# Nanobody changes against an Alba-like protein

The target is the DNA/RNA-binding protein Alba-like domain-containing protein from Arcella intermedia.

Target sequence: MSLFFYVDLATRFLEKGEHTVTLSALGFAITTAVTIAEILKGQDVVKIERIKTSLTTATDQNTQKPKIDIILRKSDNFNTVIEKKKTLAAENKAIREALNAVREKVQERIGKKST

Starting nanobody, numbered sequentially along the chain: EVQLVESGGGLVQAGGSLRLSCVASGIDISRSILAWYRQPPGNERDWVATIGSGFAIYADSVKGRFTVSRDNAKNTLYLQMNSLEPEDTATYYCWDSKREIWGQGTLVTVSS

Computed backbone of the complex, before any changes:
Amino acid sequence: MSLFFYVDLATRFLEKGEHTVTLSALGFAITTAVTIAEILKGQDVVKIERIKTSLTTATDQNTQKPKIDIILRKSDNFNTVIEKKKTLAAENKAIREALNAVREKVQERIGKKST
Amino acid sequence: EVQLVESGGGLVQAGGSLRLSCVASGIDISRSILAWYRQPPGNERDWVATIGSGFAIYADSVKGRFTVSRDNAKNTLYLQMNSLEPEDTATYYCWDSKREIWGQGTLVTVSS
Repeated sequence: MSLFFYVDLATRFLEKGEHTVTLSALGFAITTAVTIAEILKGQDVVKIERIKTSLTTATDQNTQKPKIDIILRKSDNFNTVIEKKKTLAAENKAIREALNAVREKVQERIGKKST
Repeated sequence: EVQLVESGGGLVQAGGSLRLSCVASGIDISRSILAWYRQPPGNERDWVATIGSGFAIYADSVKGRFTVSRDNAKNTLYLQMNSLEPEDTATYYCWDSKREIWGQGTLVTVSS
């Protein structure tokens, strides 16, 4: 699954009022968790608050798998970064809505003339 | 037909534990991104946790207390809830990201 899905998910939930988000991963998925954490950190969306590691037992094979928990919190610049993203998204939405309104008015005029 | 059916909700005292199940039919959850959400009474639906292949993301409010897991052989998603608090009172829903479908929900009530 795309890493950017998880990046966007973590960002949206921090924005909606979560103070932290925890990434948990087992085995080969640990690479994915570290990559997501570093992408978010590089965007200045988060700081890595804590990394915890452990071994957990797989119930069906009685074998241990490595596990990572990465606790992410908002960066000092979180609000600035997110507000820039929101402003751009709002401008793009307003432009899209204005274009759609023009298209709908053109459709109505075409429909009336062809009636 | 694709369906998600939650179960395991009920009344529990604060500090208690409960395990929710979400049985999927018509999809193979082994390769799906699945999530748990909850809707407290009179409020909007809030995200709880998301699970992929060996990977999970948790909301701050539940970290360390809740664990999401899945049993691919039973095509079932689980939510283990420990150290329950009255604030955890909600209807809990499972969600499939690929098809964007919801279950019917299961009510969890945590009394003080």

Every structure and effect described here is a prediction, and none comes from a measurement.

## 1. T50F

The CDR2 change T50F leaves predicted affinity about the same. Threonine rests against target L9, and phenylalanine also reaches target F13. The added hydrophobic contact may be offset elsewhere: binder D60 loses a backbone hydrogen bond to target T20, and binder D46 approaches the like charge of target E18. The starting nanobody remains the parent sequence.

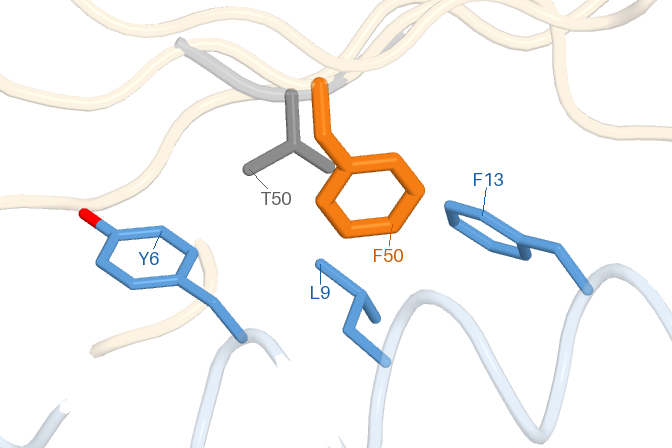
T50F near target Y6, L9 and F13, with the old side chain gray, the new one orange and target residues blue. Throughout, dashed lines are the polar contacts of just the one model drawn; the text counts only contacts that most of the models share.

## 2. F55I

F55I, in CDR2, is predicted to strengthen binding greatly. Phenylalanine touches target Y6, L23, A25, A33 and I36, whereas isoleucine sits against the helical residues Y6, T32 and A33. Binder G54 also loses its backbone hydrogen bond to target L26. These contacts do not explain the gain, though a compact, beta-branched side chain may fit more comfortably. This mutant becomes the parent sequence.

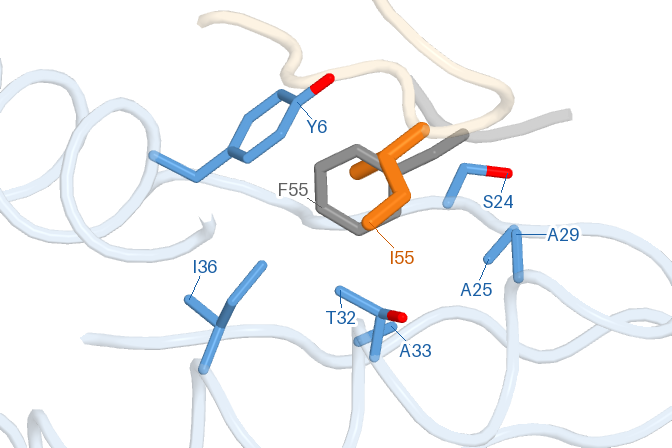
F55I among target Y6, A25, T32, A33 and I36.

## 3. Y58Q

With Y58Q, predicted affinity is far lower. This CDR2 position keeps its backbone hydrogen bond to target strand residue T22 but stops touching S24, and binder K63 loses its hydrogen bond to target T20. Flexible, polar glutamine may support the strand pairing less well than tyrosine.

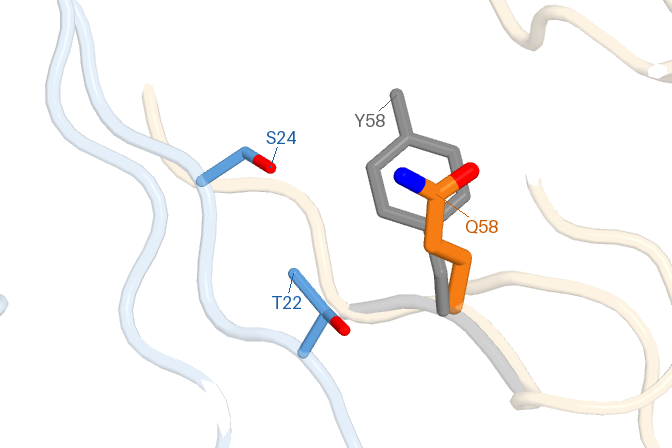
Y58Q beside target T22 and S24.

## 4. Y58V

Y58V is expected neither to help nor to hurt, and the parent sequence keeps tyrosine. Valine preserves the backbone bond to target T22 and, like glutamine, gives up S24, so that contact appears dispensable. Valine and tyrosine both favor extended strands, which may matter more.

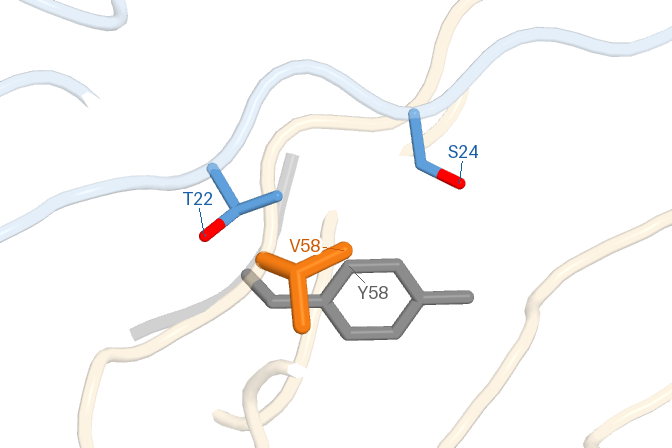
Y58V next to target T22 and S24.

## 5. S32W

The CDR1 change S32W is predicted to impair binding. Neither serine nor tryptophan makes a lasting contact with the target, so the interface offers no direct explanation. The bulky indole might disturb the loop itself.

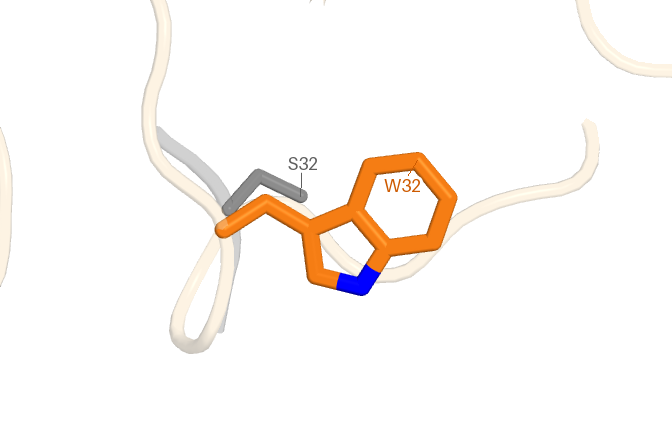
S32W, with no target residue near enough to draw.

## 6. S32A and I33L

Together, S32A and I33L have essentially no predicted effect, and neither is kept. In CDR1, alanine only grazes target M1, while leucine lies against target M1 and F5 just as isoleucine does. The hydrophobic character of the contact is preserved.

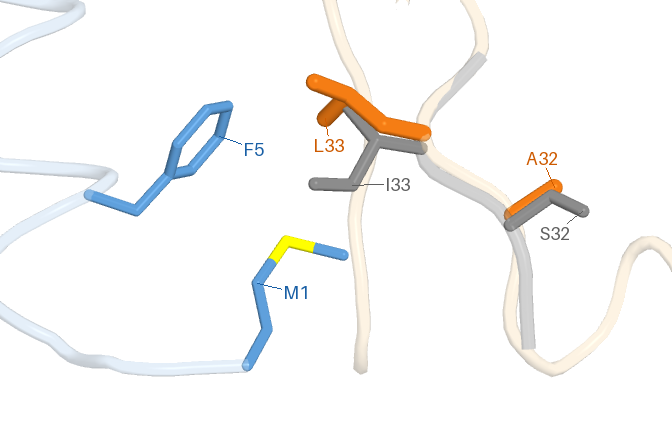
S32A and I33L with target M1 and F5.

## 7. G54P and I57D

The predicted effect of G54P with I57D is strongly negative, and the mutant cannot be placed reliably on the target. In the parent's CDR2, G54 skims target S24, A25, L26 and A29, while I57 rests on target L9 and L23. Aspartate would bring a charge against these leucines, and proline could strain the loop. Either may be responsible.

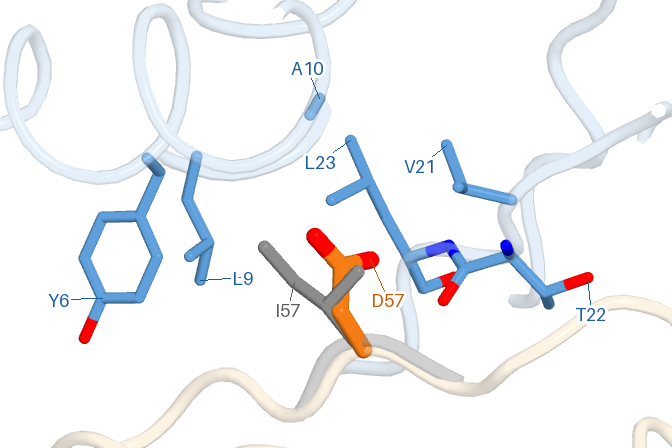
I57D in the G54P mutant, laid onto the parent's pose near target Y6, L9 and L23.

## 8. G54Y and I57D

Pairing G54Y with I57D is also predicted to weaken binding severely, again leaving the bound arrangement uncertain. The shared aspartate suggests that the hydrophobic patch at target L9 and L23 tolerates charge poorly. However, both mutants also replace the binder's glycine, so the cause is not isolated.

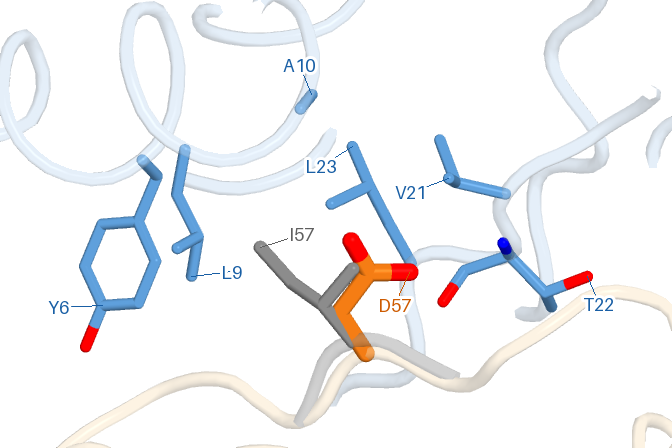
I57D in the G54Y mutant, overlaid on the parent's pose beside target Y6, L9 and L23.

## 9. T50P and S53T

T50P and S53T, both in CDR2, are together expected to hurt badly. Proline retains the contact with target L9, while binder position 53 shifts its light touch from target M1 and Y6 to A29.

The framework contacts also change. Binder W47 trades target E18 and V21 for L9, and binder K63 loses its bond to target T20. A new salt bridge from binder D46 to target K16 and a contact from binder I57 to target F13 do not compensate. Proline, lacking a backbone NH, may distort the local structure, although S53T could contribute.

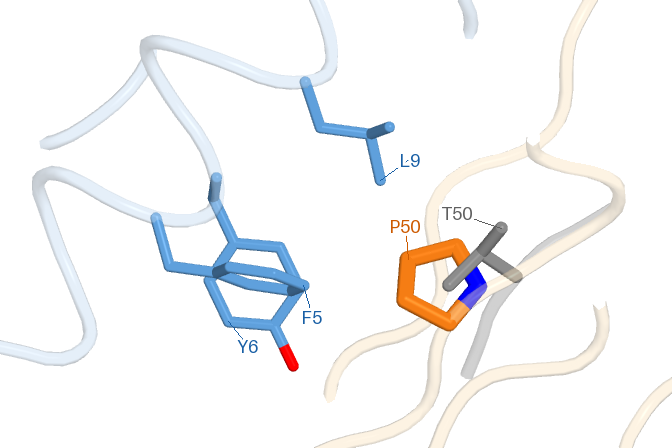
T50P facing target F5, Y6 and L9.

## 10. S32L

Predicted affinity hardly moves with S32L, so serine stays. Like serine, leucine forms no persistent contact from this CDR1 position, and its hydrophobic surface apparently has nothing on the target to cover.

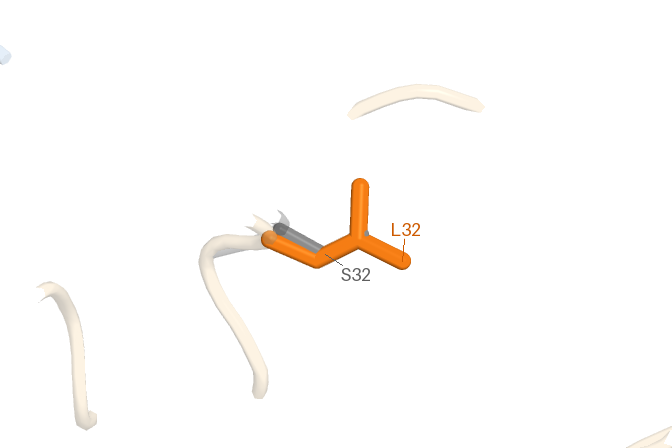
S32L, with no target residue within drawing range.

## 11. I55H and A56H

I55H with A56H is predicted to impair binding sharply, and no dependable bound structure emerges. In the parent, I55 nestles against target Y6, T32 and A33, and binder A56 forms a backbone hydrogen bond with target S24. A polar imidazole may suit the largely nonpolar site around I55 poorly, but the two changes cannot be separated.

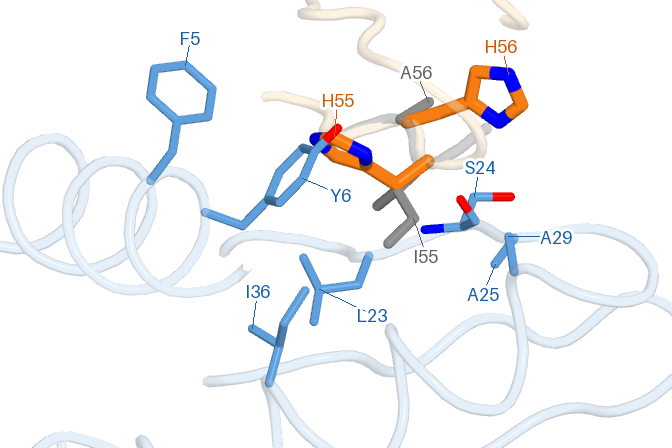
I55H and A56H laid onto the parent's pose, near target Y6, L23, S24 and I36.

## 12. I33T and S53G

The predicted effect of I33T with S53G is neutral, and the parent sequence stands. Threonine keeps the contact with target F5 but loses M1. Glycine brushes target Y6 and A29 instead of M1 and Y6, and binder W47 loses touch with target E18. The lost contacts seem to matter little.

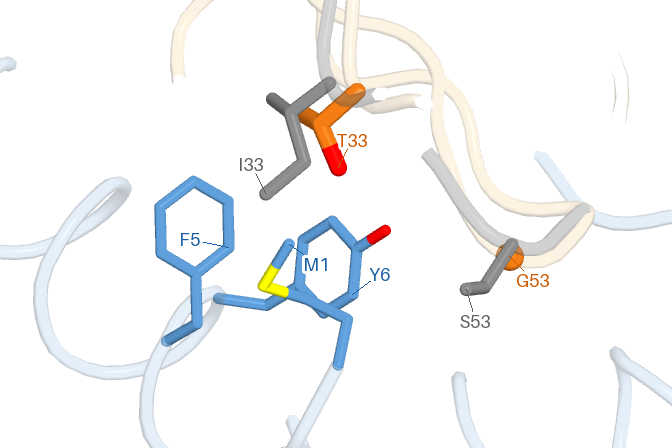
I33T and S53G alongside target M1, F5 and Y6.

## 13. I55L

I55L gives far lower predicted affinity. Leucine still meets target Y6 but loses the helical residues T32 and A33. Because leucine and isoleucine match in size and differ in where they branch, this site probably selects for shape as well as hydrophobicity.

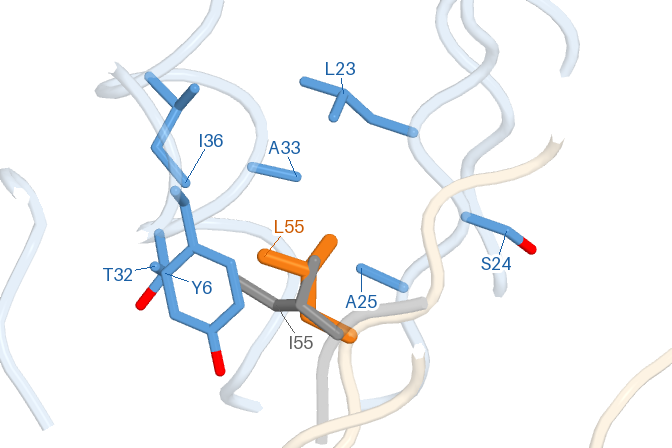
I55L among target Y6, L23, T32 and A33.

## 14. I55N and A56L

Combining I55N and A56L is expected to hurt greatly, and the mutant's position on the target is uncertain. Asparagine would put a polar amide where isoleucine meets target Y6, T32 and A33. That is a plausible cause, though leucine might also disturb the neighboring backbone bond to target S24.

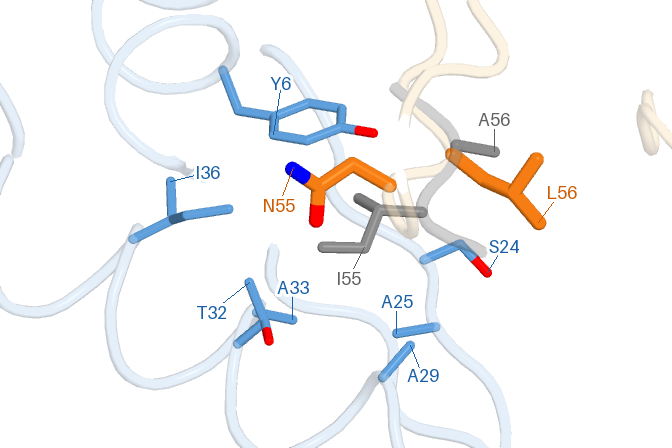
I55N and A56L overlaid on the parent's pose, with target Y6, S24, T32 and A33.

## 15. I33T and G54L

I33T with G54L is predicted to improve binding. Where glycine only skims the surface, leucine lies against target helix residues F28 and A29. Threonine again holds target F5 without M1, and binder K63 gains contact with target I71. The new hydrophobic cover from leucine is a likely explanation, although neither change is tested alone. Both enter the parent sequence.

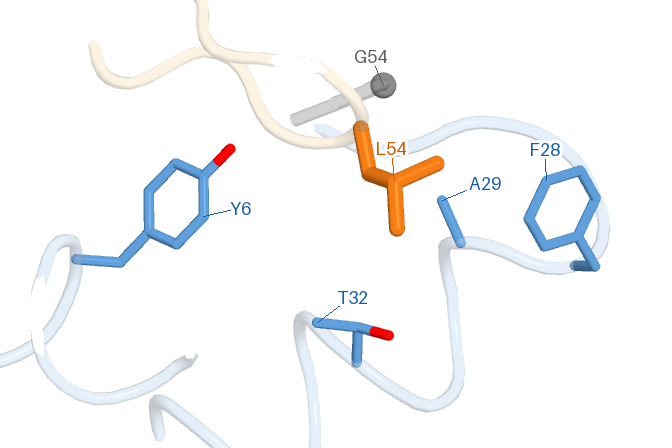
G54L near target Y6, F28, A29 and T32.

## 16. S53G and A56M

S53G with A56M leaves predicted affinity roughly unchanged, and neither is adopted. Methionine keeps the backbone bond to target S24 and adds packing against S24 and L26. The hydrogen bond that binder S53 now makes to target Y6 disappears, but binder G52 forms one instead.

Nearby, binder L54 exchanges target A29 for packing and a backbone bond with L26. Binder I55 loses target A33, and binder I57 loses target L23. The gains and losses appear to cancel.

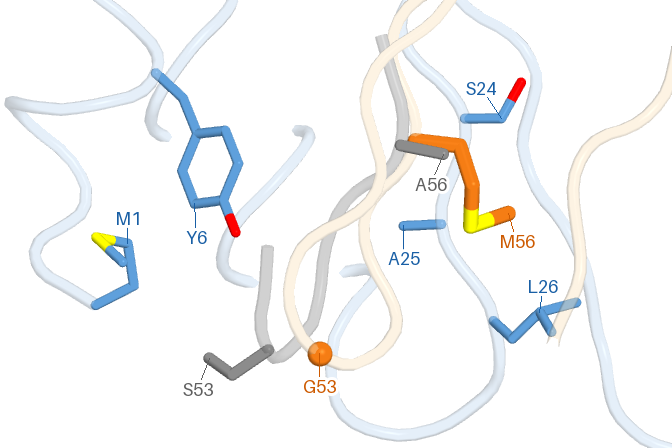
S53G and A56M with target Y6, S24 and L26.

## What the predictions favor

The best design carries I33T, G54L and F55I, and its predicted affinity is far higher than that of the starting nanobody.

Final sequence: EVQLVESGGGLVQAGGSLRLSCVASGIDISRSTLAWYRQPPGNERDWVATIGSLIAIYADSVKGRFTVSRDNAKNTLYLQMNSLEPEDTATYYCWDSKREIWGQGTLVTVSS

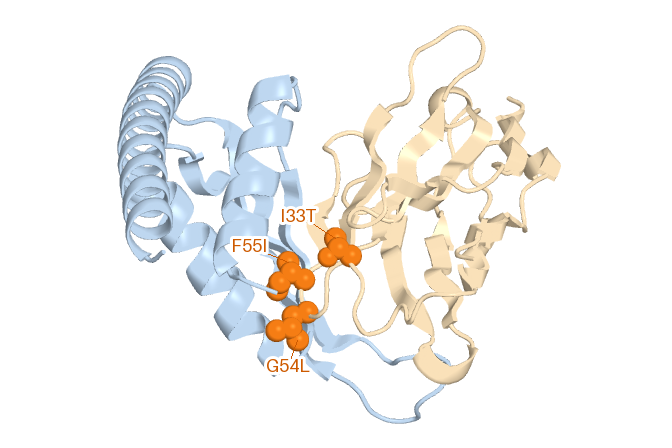
The final complex, with the target pale blue, the binder pale orange and side chains that differ from the start as orange spheres.

The predictions favor a CDR2 that pairs with the target's strand, through backbone bonds from binder A56 and Y58 to target S24 and T22, and surrounds that pairing with nonpolar side chains. Binder position 55 shows the sharpest preference, for isoleucine against target Y6, L23, T32 and A33. Leucine at binder 54 covers target F28 and A29, isoleucine at 57 covers target Y6, L9 and L23, and binder 58 accepts tyrosine or valine. The framework extends the interface, with aromatic W47 against target F13, E18 and V21, and binder D60 and K63 hydrogen bonding to target T20.

Binder position 33 appears tolerant, with isoleucine, leucine and threonine all reaching target F5. The predictions argue against phenylalanine or leucine at binder 55, glutamine at 58 and tryptophan at 32. Less certainly, because the evidence comes from paired changes, they also disfavor polar residues at 55, aspartate at 57 and proline at 50.